# Tuning an antibody Fv against a Bartonella heavy-metal-associated domain

The target was a heavy-metal-associated domain-containing protein from an unclassified Bartonella.

Target sequence: MSENADIVFRVADMTCGHCVKSVTNAIVEALPNAIVKADVASHLVTVSGTQDAAKVKQAIIDADYTPEAV

Starting Fv, numbered sequentially along each chain: VH: EVQLVESGGDLVKPGGSLKLSCAASGFIIRNDRMSWVRQTPDKRLEWVATILPAVDETYYPDTVKGRFTISRDNAKNTLYLQMSSLKSEDTAMYYCTRSERSPDRPGRGFDYWGQGTSVTVSS VL: NIMMTQSPSSLAVSAGEKVTMNCKSSQSLYSSSKGINDLAWYQQKPGQSPKLLIYWASTRYSGVPDRFTGSGSGTDFTLTISSVQTEDLAVYYCHQHLYVSRQTFGGGTKLEIK

Folding the sequences together gives this model.
């Protein structure tokens, strides 16, 4: 039985509600089953429902944001 | 006022190495996506490297991957392109470029370009 | 890679005439996450480096005269110069940056003034 840990990135340039919407939309478009929690105050993006951290990272980058692994 | 000044272009033989520099002023290079774009003698433009803001994540097309390395020195506000295993196809004018971005707006492509530095790879 | 095709490759017009040039991509440049098309236009005058002219397909960069208009979406884009001036002699390039790792330029359109 595999353990499904959440994927977490710090996105320091996600500083507004529009930023949250853009990052969330990019991840869900790339990974339709992903559940995204993005928090402006902490700059954290937490993704569940997928194990593909590389695809999550790339979706954030292609939305013009800079993710950093935590 | 934003300025980008490239240097280090030279005539080199195939298989050689060269390091280009881009001195930036009027902004902090760590805060923006920085790229190198080259223009070949037939006037075609080709993107060759990008480095992300704040982190050292880098991207290259297959044509130069493994041979070129983009880097920056934040203390000197300077971008670099280290080129190795140079080929005649690498002959071009090399431009340093910036992609500025506000957090609430998408990127705009390359909004500033330097004057370029010329690289010739010839026997 | 996303192929970018510009047409015509060159044209010559008289000052004051309207010019239209085209850029076609092999796939859509619309980014649903950003809500825009990742298409830019650059002007390169003789002996100069390229300069950003239009971004997001239709937005003029700061200082660009109103005679320059970008339009189109998806795969088909147009740059129009409503009344060409002698200083508009340049090569014009389109550029797609939909993905950071797969950026490409069109082959350019050379504009000459008779």
């Amino acid at each position: 039985m595999s353990e499904n840990a959440d994927i977490v990135f710090r996105v320091a340039d996600m500083t507004c509600g529009h930023c949250v919407k853009s990052v969330t939309n990019a991840i869900v478009e790339a990974l339709p089953n992903a559940i995204v929690k993005a928090d402006v105050a902490s700059h954290l993006v937490t993704v569940s429902g997928t194990q593909d951290a590389a695809k999550v990272k790339q979706a954030i980058i292609d939305a013009d944001y800079t993710p950093e692994a935590v | 006022e934003v300025q980008l000044v490239e240097s280090g272009g030279d005539l080199v033989k195939p298989g050689g190495s060269l390091k280009l520099s881009c001195a930036a002023s009027g902004f902090i290079i760590r805060n923006d996506r920085m790229s190198w774009v080259r223009q070949t003698p037939d006037k075609r433009l080709e993107w060759v490297a990008t480095i992300l803001p704040a982190v050292d994540e880098t991207y290259y097309p297959d044509t130069v991957k493994g041979r070129f390395t983009i880097s920056r020195d934040n203390a000197k506000n300077t971008l670099y392109l280290q080129m190795s295993s140079l080929k005649s196809e690498d002959t071009a004018m090399y431009y340093c470029t910036r992609s500025e971005r506000s957090p609430d707006r998408p990127g705009r492509g390359f909004d500033y370009w330097g004057q370029g530095t010329s690289v010739t790879v010839s026997s | 890679n996303i192929m970018m095709t510009q047409s015509p490759s060159s044209l010559a017009v008289s000052a004051g005439e309207k010019v239209t040039m085209n850029c076609k991509s092999s796939q859509s440049l619309y980014s649903s996450s950003k809500g825009i098309n990742d298409l830019a236009w650059y002007q390169q005058k003789p002996g100069q480096s390229p300069k950003l002219l239009i971004y997001w397909a239709s937005t003029r960069y700061s200082g660009v005269p109103d005679r320059f208009t970008g339009s189109g979406s998806g795969t088909d884009f147009t740059l129009t110069i409503s009344s060409v001036q002698t200083e508009d002699l340049a090569v014009y390039y389109c550029h797609q940056h939909l993905y950071v790792s797969r950026q490409t330029f069109g082959g350019g359109t050379k504009l000459e003034i008779k």

All structures and binding outcomes here were predicted by computer, not measured.

## Round 1

H:R30Y + L:H97P changed an arginine in CDR-H1 and a histidine in CDR-L3 (H: and L: mark the heavy and light chains; target residues have no prefix). Neither touched the target consistently.

Predicted affinity was lower, and the starting design remained the incumbent. The variant could not be placed reliably on the target. Lost contacts cannot explain this, though proline may have distorted CDR-L3.

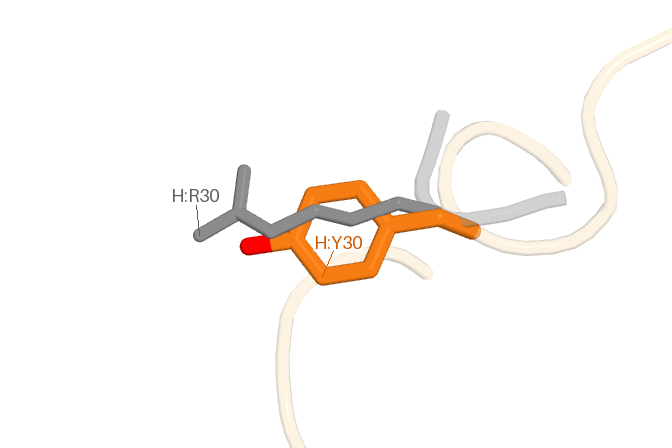
H:R30Y has no target residue close enough to draw; close-ups show old side chains in gray, new ones in orange and target residues in blue. Here and below, any dashes link polar atoms that lie close in one sampled model; the text goes by what most predictions agree on, which may be fewer bonds.

## Round 2

H:L52Y + H:E57D altered CDR-H2, where H:Leu52 rested against Ile61 and H:Glu57 formed a salt bridge with Lys57.

The pair was predicted to be very harmful. No convincing binding arrangement emerged. Tyrosine may have crowded Ile61, or the shorter aspartate may have struggled to reach Lys57.

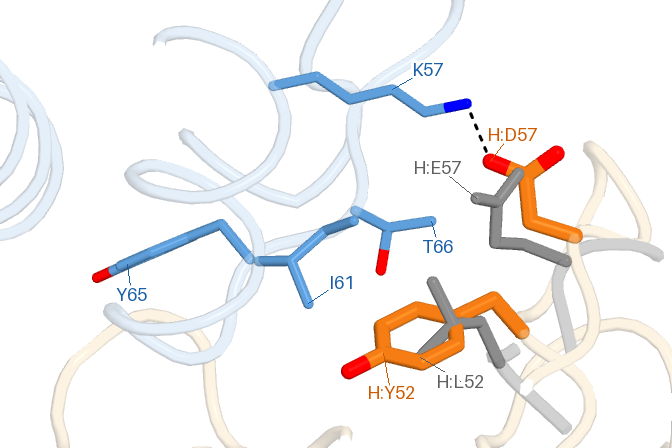
H:L52Y + H:E57D with target Lys57, Ile61, Tyr65 and Thr66.

## Round 3

H:N31D + H:Y59I replaced H:Asn31, which had no regular partner, and H:Tyr59, which grazed Gln58 and Ile61.

Predicted affinity was higher, and both mutations were carried forward. H:Asp31 still had no partner, and H:Ile59 only brushed Ile61. Elsewhere, H:Arg33 gained packing against Asp64 and a hydrogen bond to the Tyr65 backbone, H:Leu52 reached Thr66, and L:Asp38 no longer sat near the similarly charged Asp64. The benefit therefore seemed indirect.

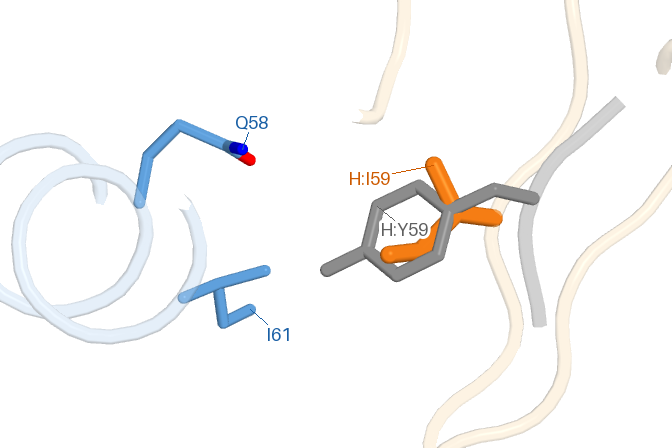
H:Y59I with target Gln58 and Ile61.

## Round 4

Next came H:L52I + H:P103S. H:Leu52 lay against Ile61 and Thr66, while the backbone of H:Pro103, in CDR-H3, hydrogen-bonded to Tyr65.

This variant had lower predicted affinity than the incumbent. H:Ile52 kept Ile61, but both it and H:Val55 lost Thr66. H:Ser103 gave up the Tyr65 bond and merely skimmed Asp13 and Thr15. Isoleucine branches closer to the backbone than leucine, which may have loosened the CDR-H2 packing.

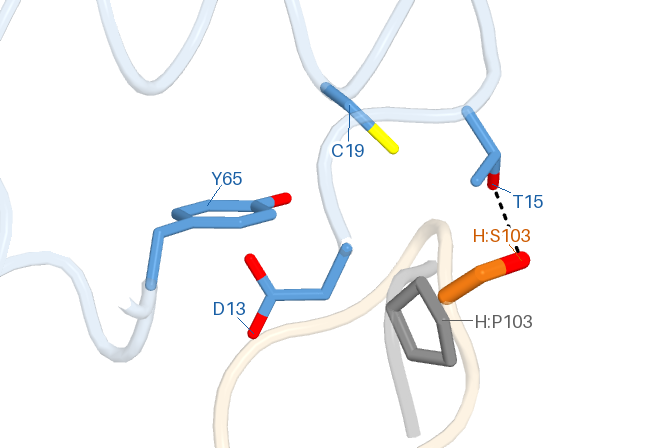
H:P103S with target Asp13, Thr15, Cys19 and Tyr65.

## Round 5

L:S32N + L:K34I changed CDR-L1. L:Ser32 hydrogen-bonded to Glu29. L:Lys34 bonded to the Asp62 backbone, lay along Ala63 and Asp64, and made a salt bridge with Asp64.

Predicted affinity was far lower, and the complex was too uncertain to interpret. Putting a hydrophobic isoleucine in place of a positive charge beside two aspartates was the likelier cause, though neither mutation was tested alone.

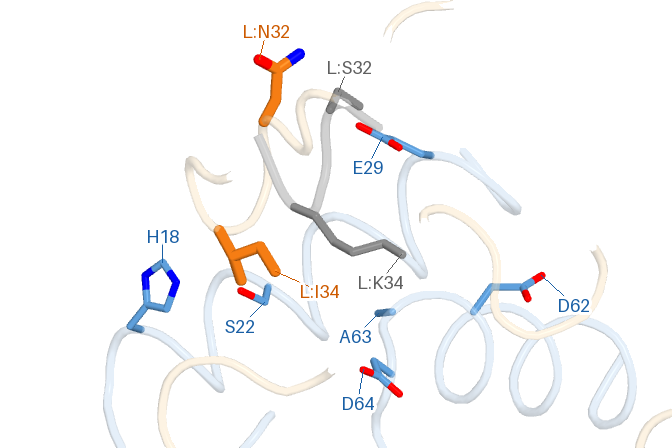
L:S32N + L:K34I with target His18, Ser22, Glu29, Asp62, Ala63 and Asp64.

## Round 6

H:P103Q + L:V100Y replaced the proline bonded to Tyr65 and a CDR-L3 valine that touched Ile61 and hydrogen-bonded through its backbone to Asp62.

The combination was predicted to be strongly harmful, with no dependable model of the complex. Tyrosine may have been too large for the space beside Ile61, although the glutamine could also have contributed.

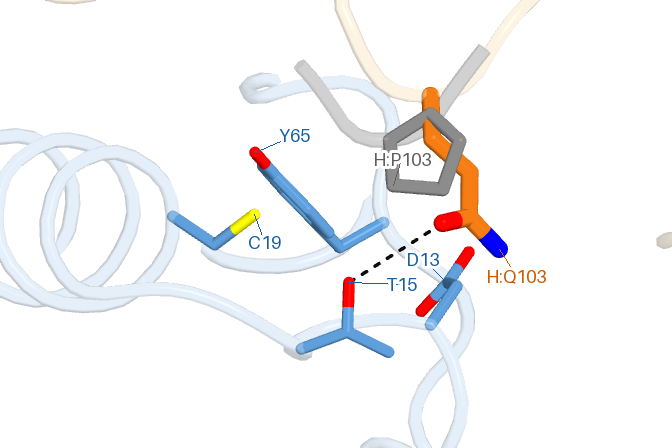
H:P103Q with target Asp13, Thr15, Cys19 and Tyr65.

## Round 7

In H:L52K + H:G107L, the leucine against Ile61 and Thr66 changed along with H:Gly107, a CDR-H3 residue whose backbone hydrogen-bonded to Asp64.

The result was much lower predicted affinity. The new contacts could not be trusted, but burying a charged lysine against hydrophobic Ile61 would plausibly be costly.

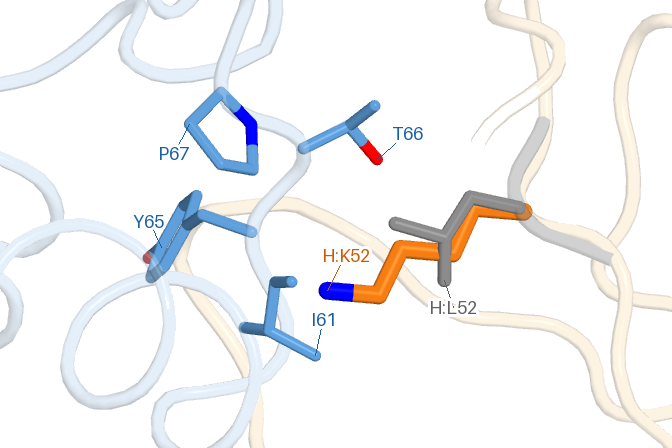
H:L52K, laid onto the earlier design's pose, with target Ile61, Tyr65, Thr66 and Pro67.

## Round 8

H:R33S + H:G107Y changed two partners of Asp64. H:Gly107 held it through the backbone. H:Arg33, in CDR-H1, packed against it, formed a salt bridge with it and hydrogen-bonded to the backbones of Ile61 and Tyr65.

These mutations were predicted to be harmful. H:Ser33 made no lasting contact, and L:Asp38 was again near Asp64. H:Tyr107 kept its backbone bond and added packing against Asp64, while H:Pro103 picked up Asp13. Losing the arginine's network probably outweighed those gains.

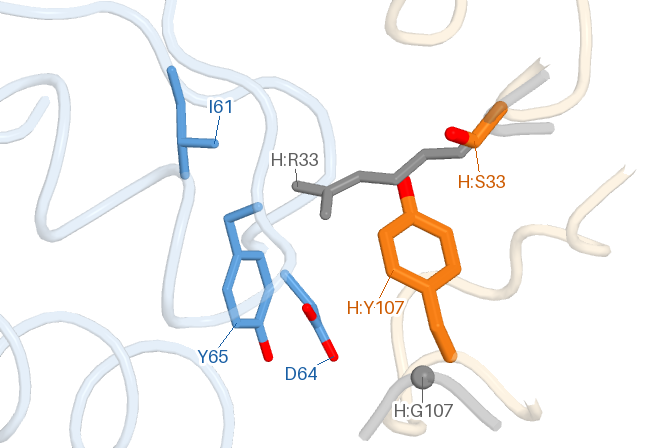
H:R33S + H:G107Y with target Ile61, Asp64 and Tyr65.

## Round 9

H:P103L + L:S33L introduced two leucines. H:Pro103 had its backbone bond to Tyr65, and L:Ser33, in CDR-L1, sat against Asn25 and Ala26 on a target helix.

Predicted affinity came out far lower, and the Fv found no clear position. There may have been too little room for leucine against the helix.

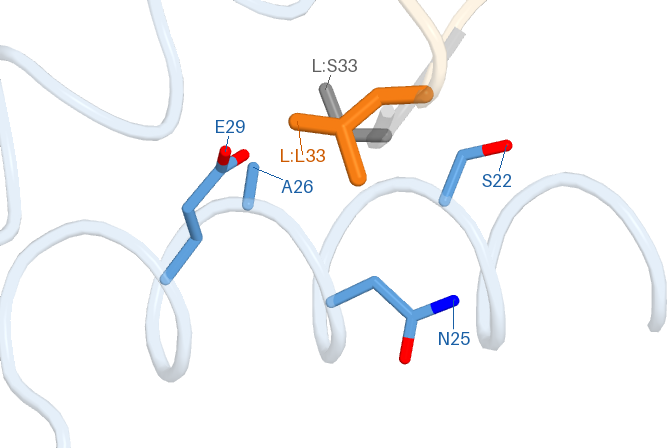
L:S33L with target Ser22, Asn25, Ala26 and Glu29.

## Round 10

H:R33K + L:Y99R swapped the arginine holding Ile61, Asp64 and Tyr65, plus a CDR-L3 tyrosine that leaned on Asp62.

Together they were predicted to be harmful. L:Arg99 kept the packing and added a salt bridge to Asp62. H:Lys33 retained the Asp64 salt bridge but lost the packing and backbone bonds. This suggested that arginine's broad hydrogen-bonding group mattered more than charge alone at H:33.

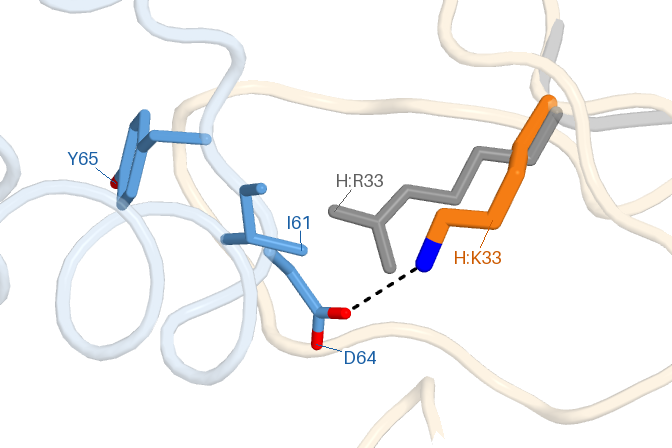
H:R33K with target Ile61, Asp64 and Tyr65.

## Round 11

H:P103I + L:S33L revisited the proline bonded to Tyr65 and the serine against Asn25 and Ala26.

Predicted affinity was much lower than the incumbent's, and no reliable complex formed in the model. Suspicion fell on L:Leu33, shared with round 9, but both variants also put a bulky residue at H:103.

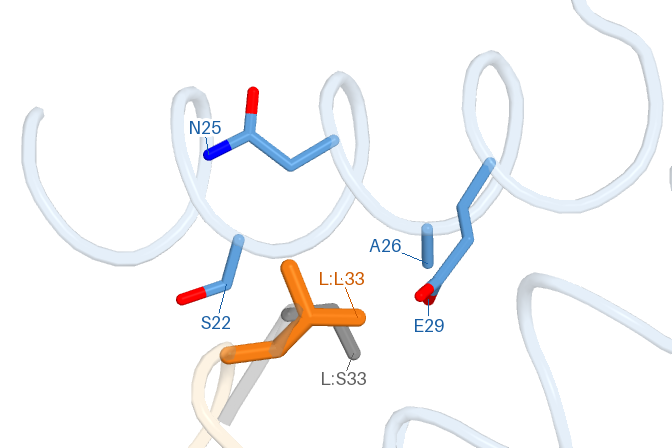
L:S33L beside target Ser22, Asn25, Ala26 and Glu29.

## Round 12

H:R101K + L:S33A paired a CDR-H3 mutation with another at the serine facing Asn25 and Ala26. H:Arg101 had contacted Asp64 and Tyr65 in the starting design but had no stable partner in the incumbent.

The pair was predicted to be helpful, and this variant became the incumbent. H:Lys101 packed against Asp64 and Tyr65. L:Ala33 kept the helix contacts and restored a backbone hydrogen bond to Ser22 seen in the starting design. Either improved fit could explain the gain, which came despite L:Asp38 again lying near Asp64.

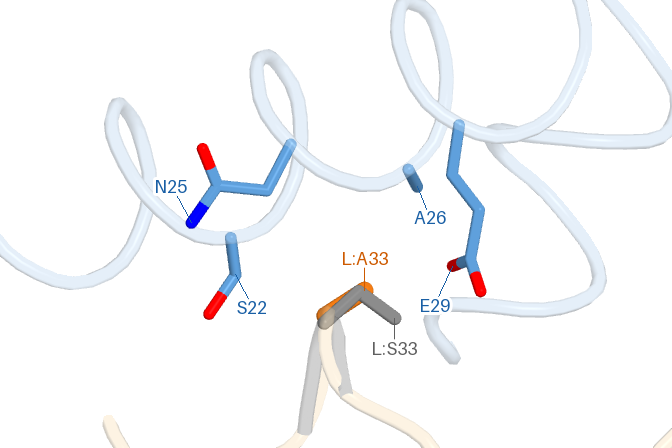
L:S33A with target Ser22, Asn25, Ala26 and Glu29.

## Round 13

H:L52M + H:E57A replaced the leucine against Ile61 and Thr66 and the glutamate that packed and paired its charge with Lys57.

Predicted affinity was sharply lower. H:Met52 added Tyr65 to its neighbors, and L:Val100 and L:Ser101 gained contacts with Asp62. However, H:Ala57 only grazed Lys57, Ile61 and Pro67, and H:Arg33 lost its bonds to the target backbone and its Asp64 packing. The additions apparently could not replace those interactions and the Lys57 salt bridge.

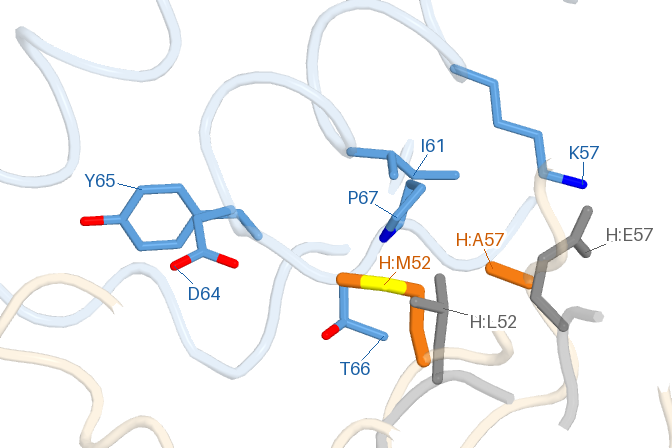
H:L52M + H:E57A with target Lys57, Ile61, Asp64, Tyr65, Thr66 and Pro67.

## Round 14

H:G107L + L:V100T changed two residues with backbone hydrogen bonds: H:Gly107 to Asp64 and L:Val100 to Asp62. The valine also touched Ile61.

Higher predicted affinity made this the new incumbent. Both backbone bonds survived, and H:Leu107 added packing against Asp64. L:Thr100, similar in shape to valine but carrying a hydroxyl, kept Ile61 and made another hydrogen bond to Asp62. These gains seemed to outweigh the loss of the H:Arg33 salt bridge. The result also pointed to H:Lys52 as the likelier problem in round 7.

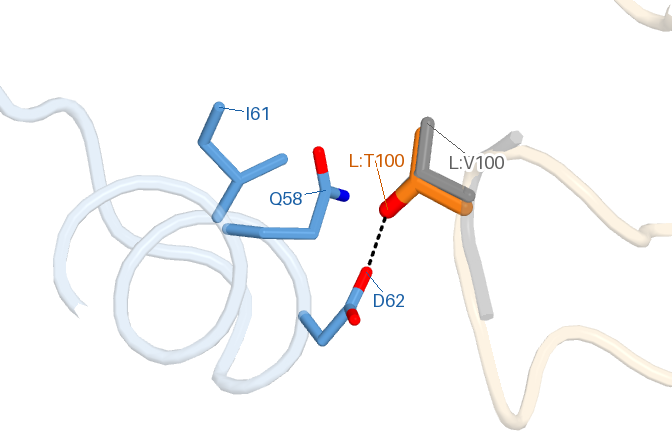
L:V100T with target Gln58, Ile61 and Asp62.

## Round 15

H:P103G + L:S32Q replaced the residues hydrogen-bonded to Tyr65 and Glu29, respectively.

The change was predicted to be harmless but offered no gain, so the incumbent stayed. H:Gly103 had no persistent contact, and L:Gln32 scarcely reached Glu29, suggesting that neither hydrogen bond was essential.

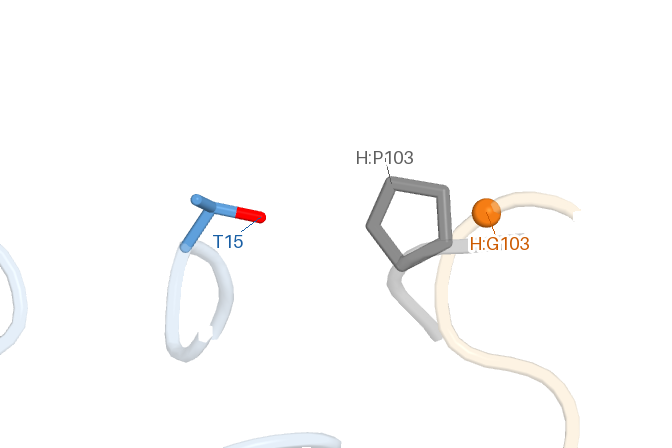
H:P103G with target Thr15.

## The final design

The best design came from round 14 and carried H:N31D + H:Y59I + H:R101K + H:G107L + L:S33A + L:V100T. Its predicted affinity was far higher than the starting design's, and its interface was modeled with confidence.

Final Fv: VH: EVQLVESGGDLVKPGGSLKLSCAASGFIIRDDRMSWVRQTPDKRLEWVATILPAVDETIYPDTVKGRFTISRDNAKNTLYLQMSSLKSEDTAMYYCTRSEKSPDRPLRGFDYWGQGTSVTVSS VL: NIMMTQSPSSLAVSAGEKVTMNCKSSQSLYSSAKGINDLAWYQQKPGQSPKLLIYWASTRYSGVPDRFTGSGSGTDFTLTISSVQTEDLAVYYCHQHLYTSRQTFGGGTKLEIK

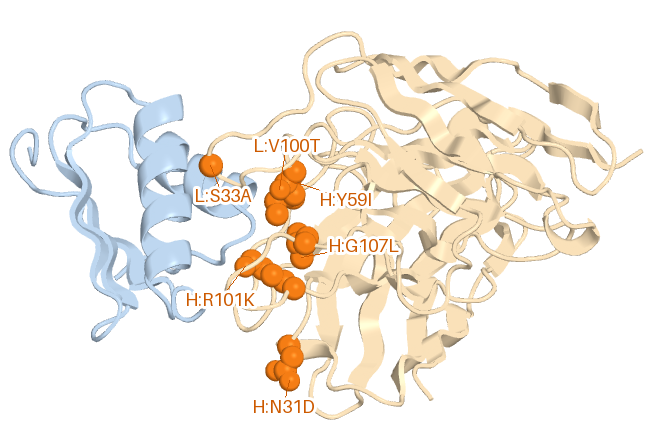
The final complex, with the target in pale blue, the binder in pale orange and side chains that differ from the start as orange spheres.

## What this target wants

The predictions favored a binder that surrounded the target's Ile61 to Thr66 stretch with hydrogen bonds and close packing. Because mutations came in pairs, each position's preference remains an inference.

Around the acidic Asp62 and Asp64, the models favored H:Arg33 and L:Lys34, long basic side chains that reached the target's backbone. H:Lys101, H:Leu107 and L:Tyr99 supplied packing, and L:Thr100 offered a compact hydrogen-bonding group. Leucine at H:52 suited Ile61 and Thr66, glutamate at H:57 suited Lys57, and a small residue such as alanine at L:33 suited the helix at Asn25 and Ala26.

The predictions argued against replacing H:Arg33, H:Leu52, H:Glu57 or L:Lys34, and against bulky residues at L:33, L:100 and possibly H:103. Extra contacts did not raise predicted affinity when H:Arg33's hold on the target backbone was lost.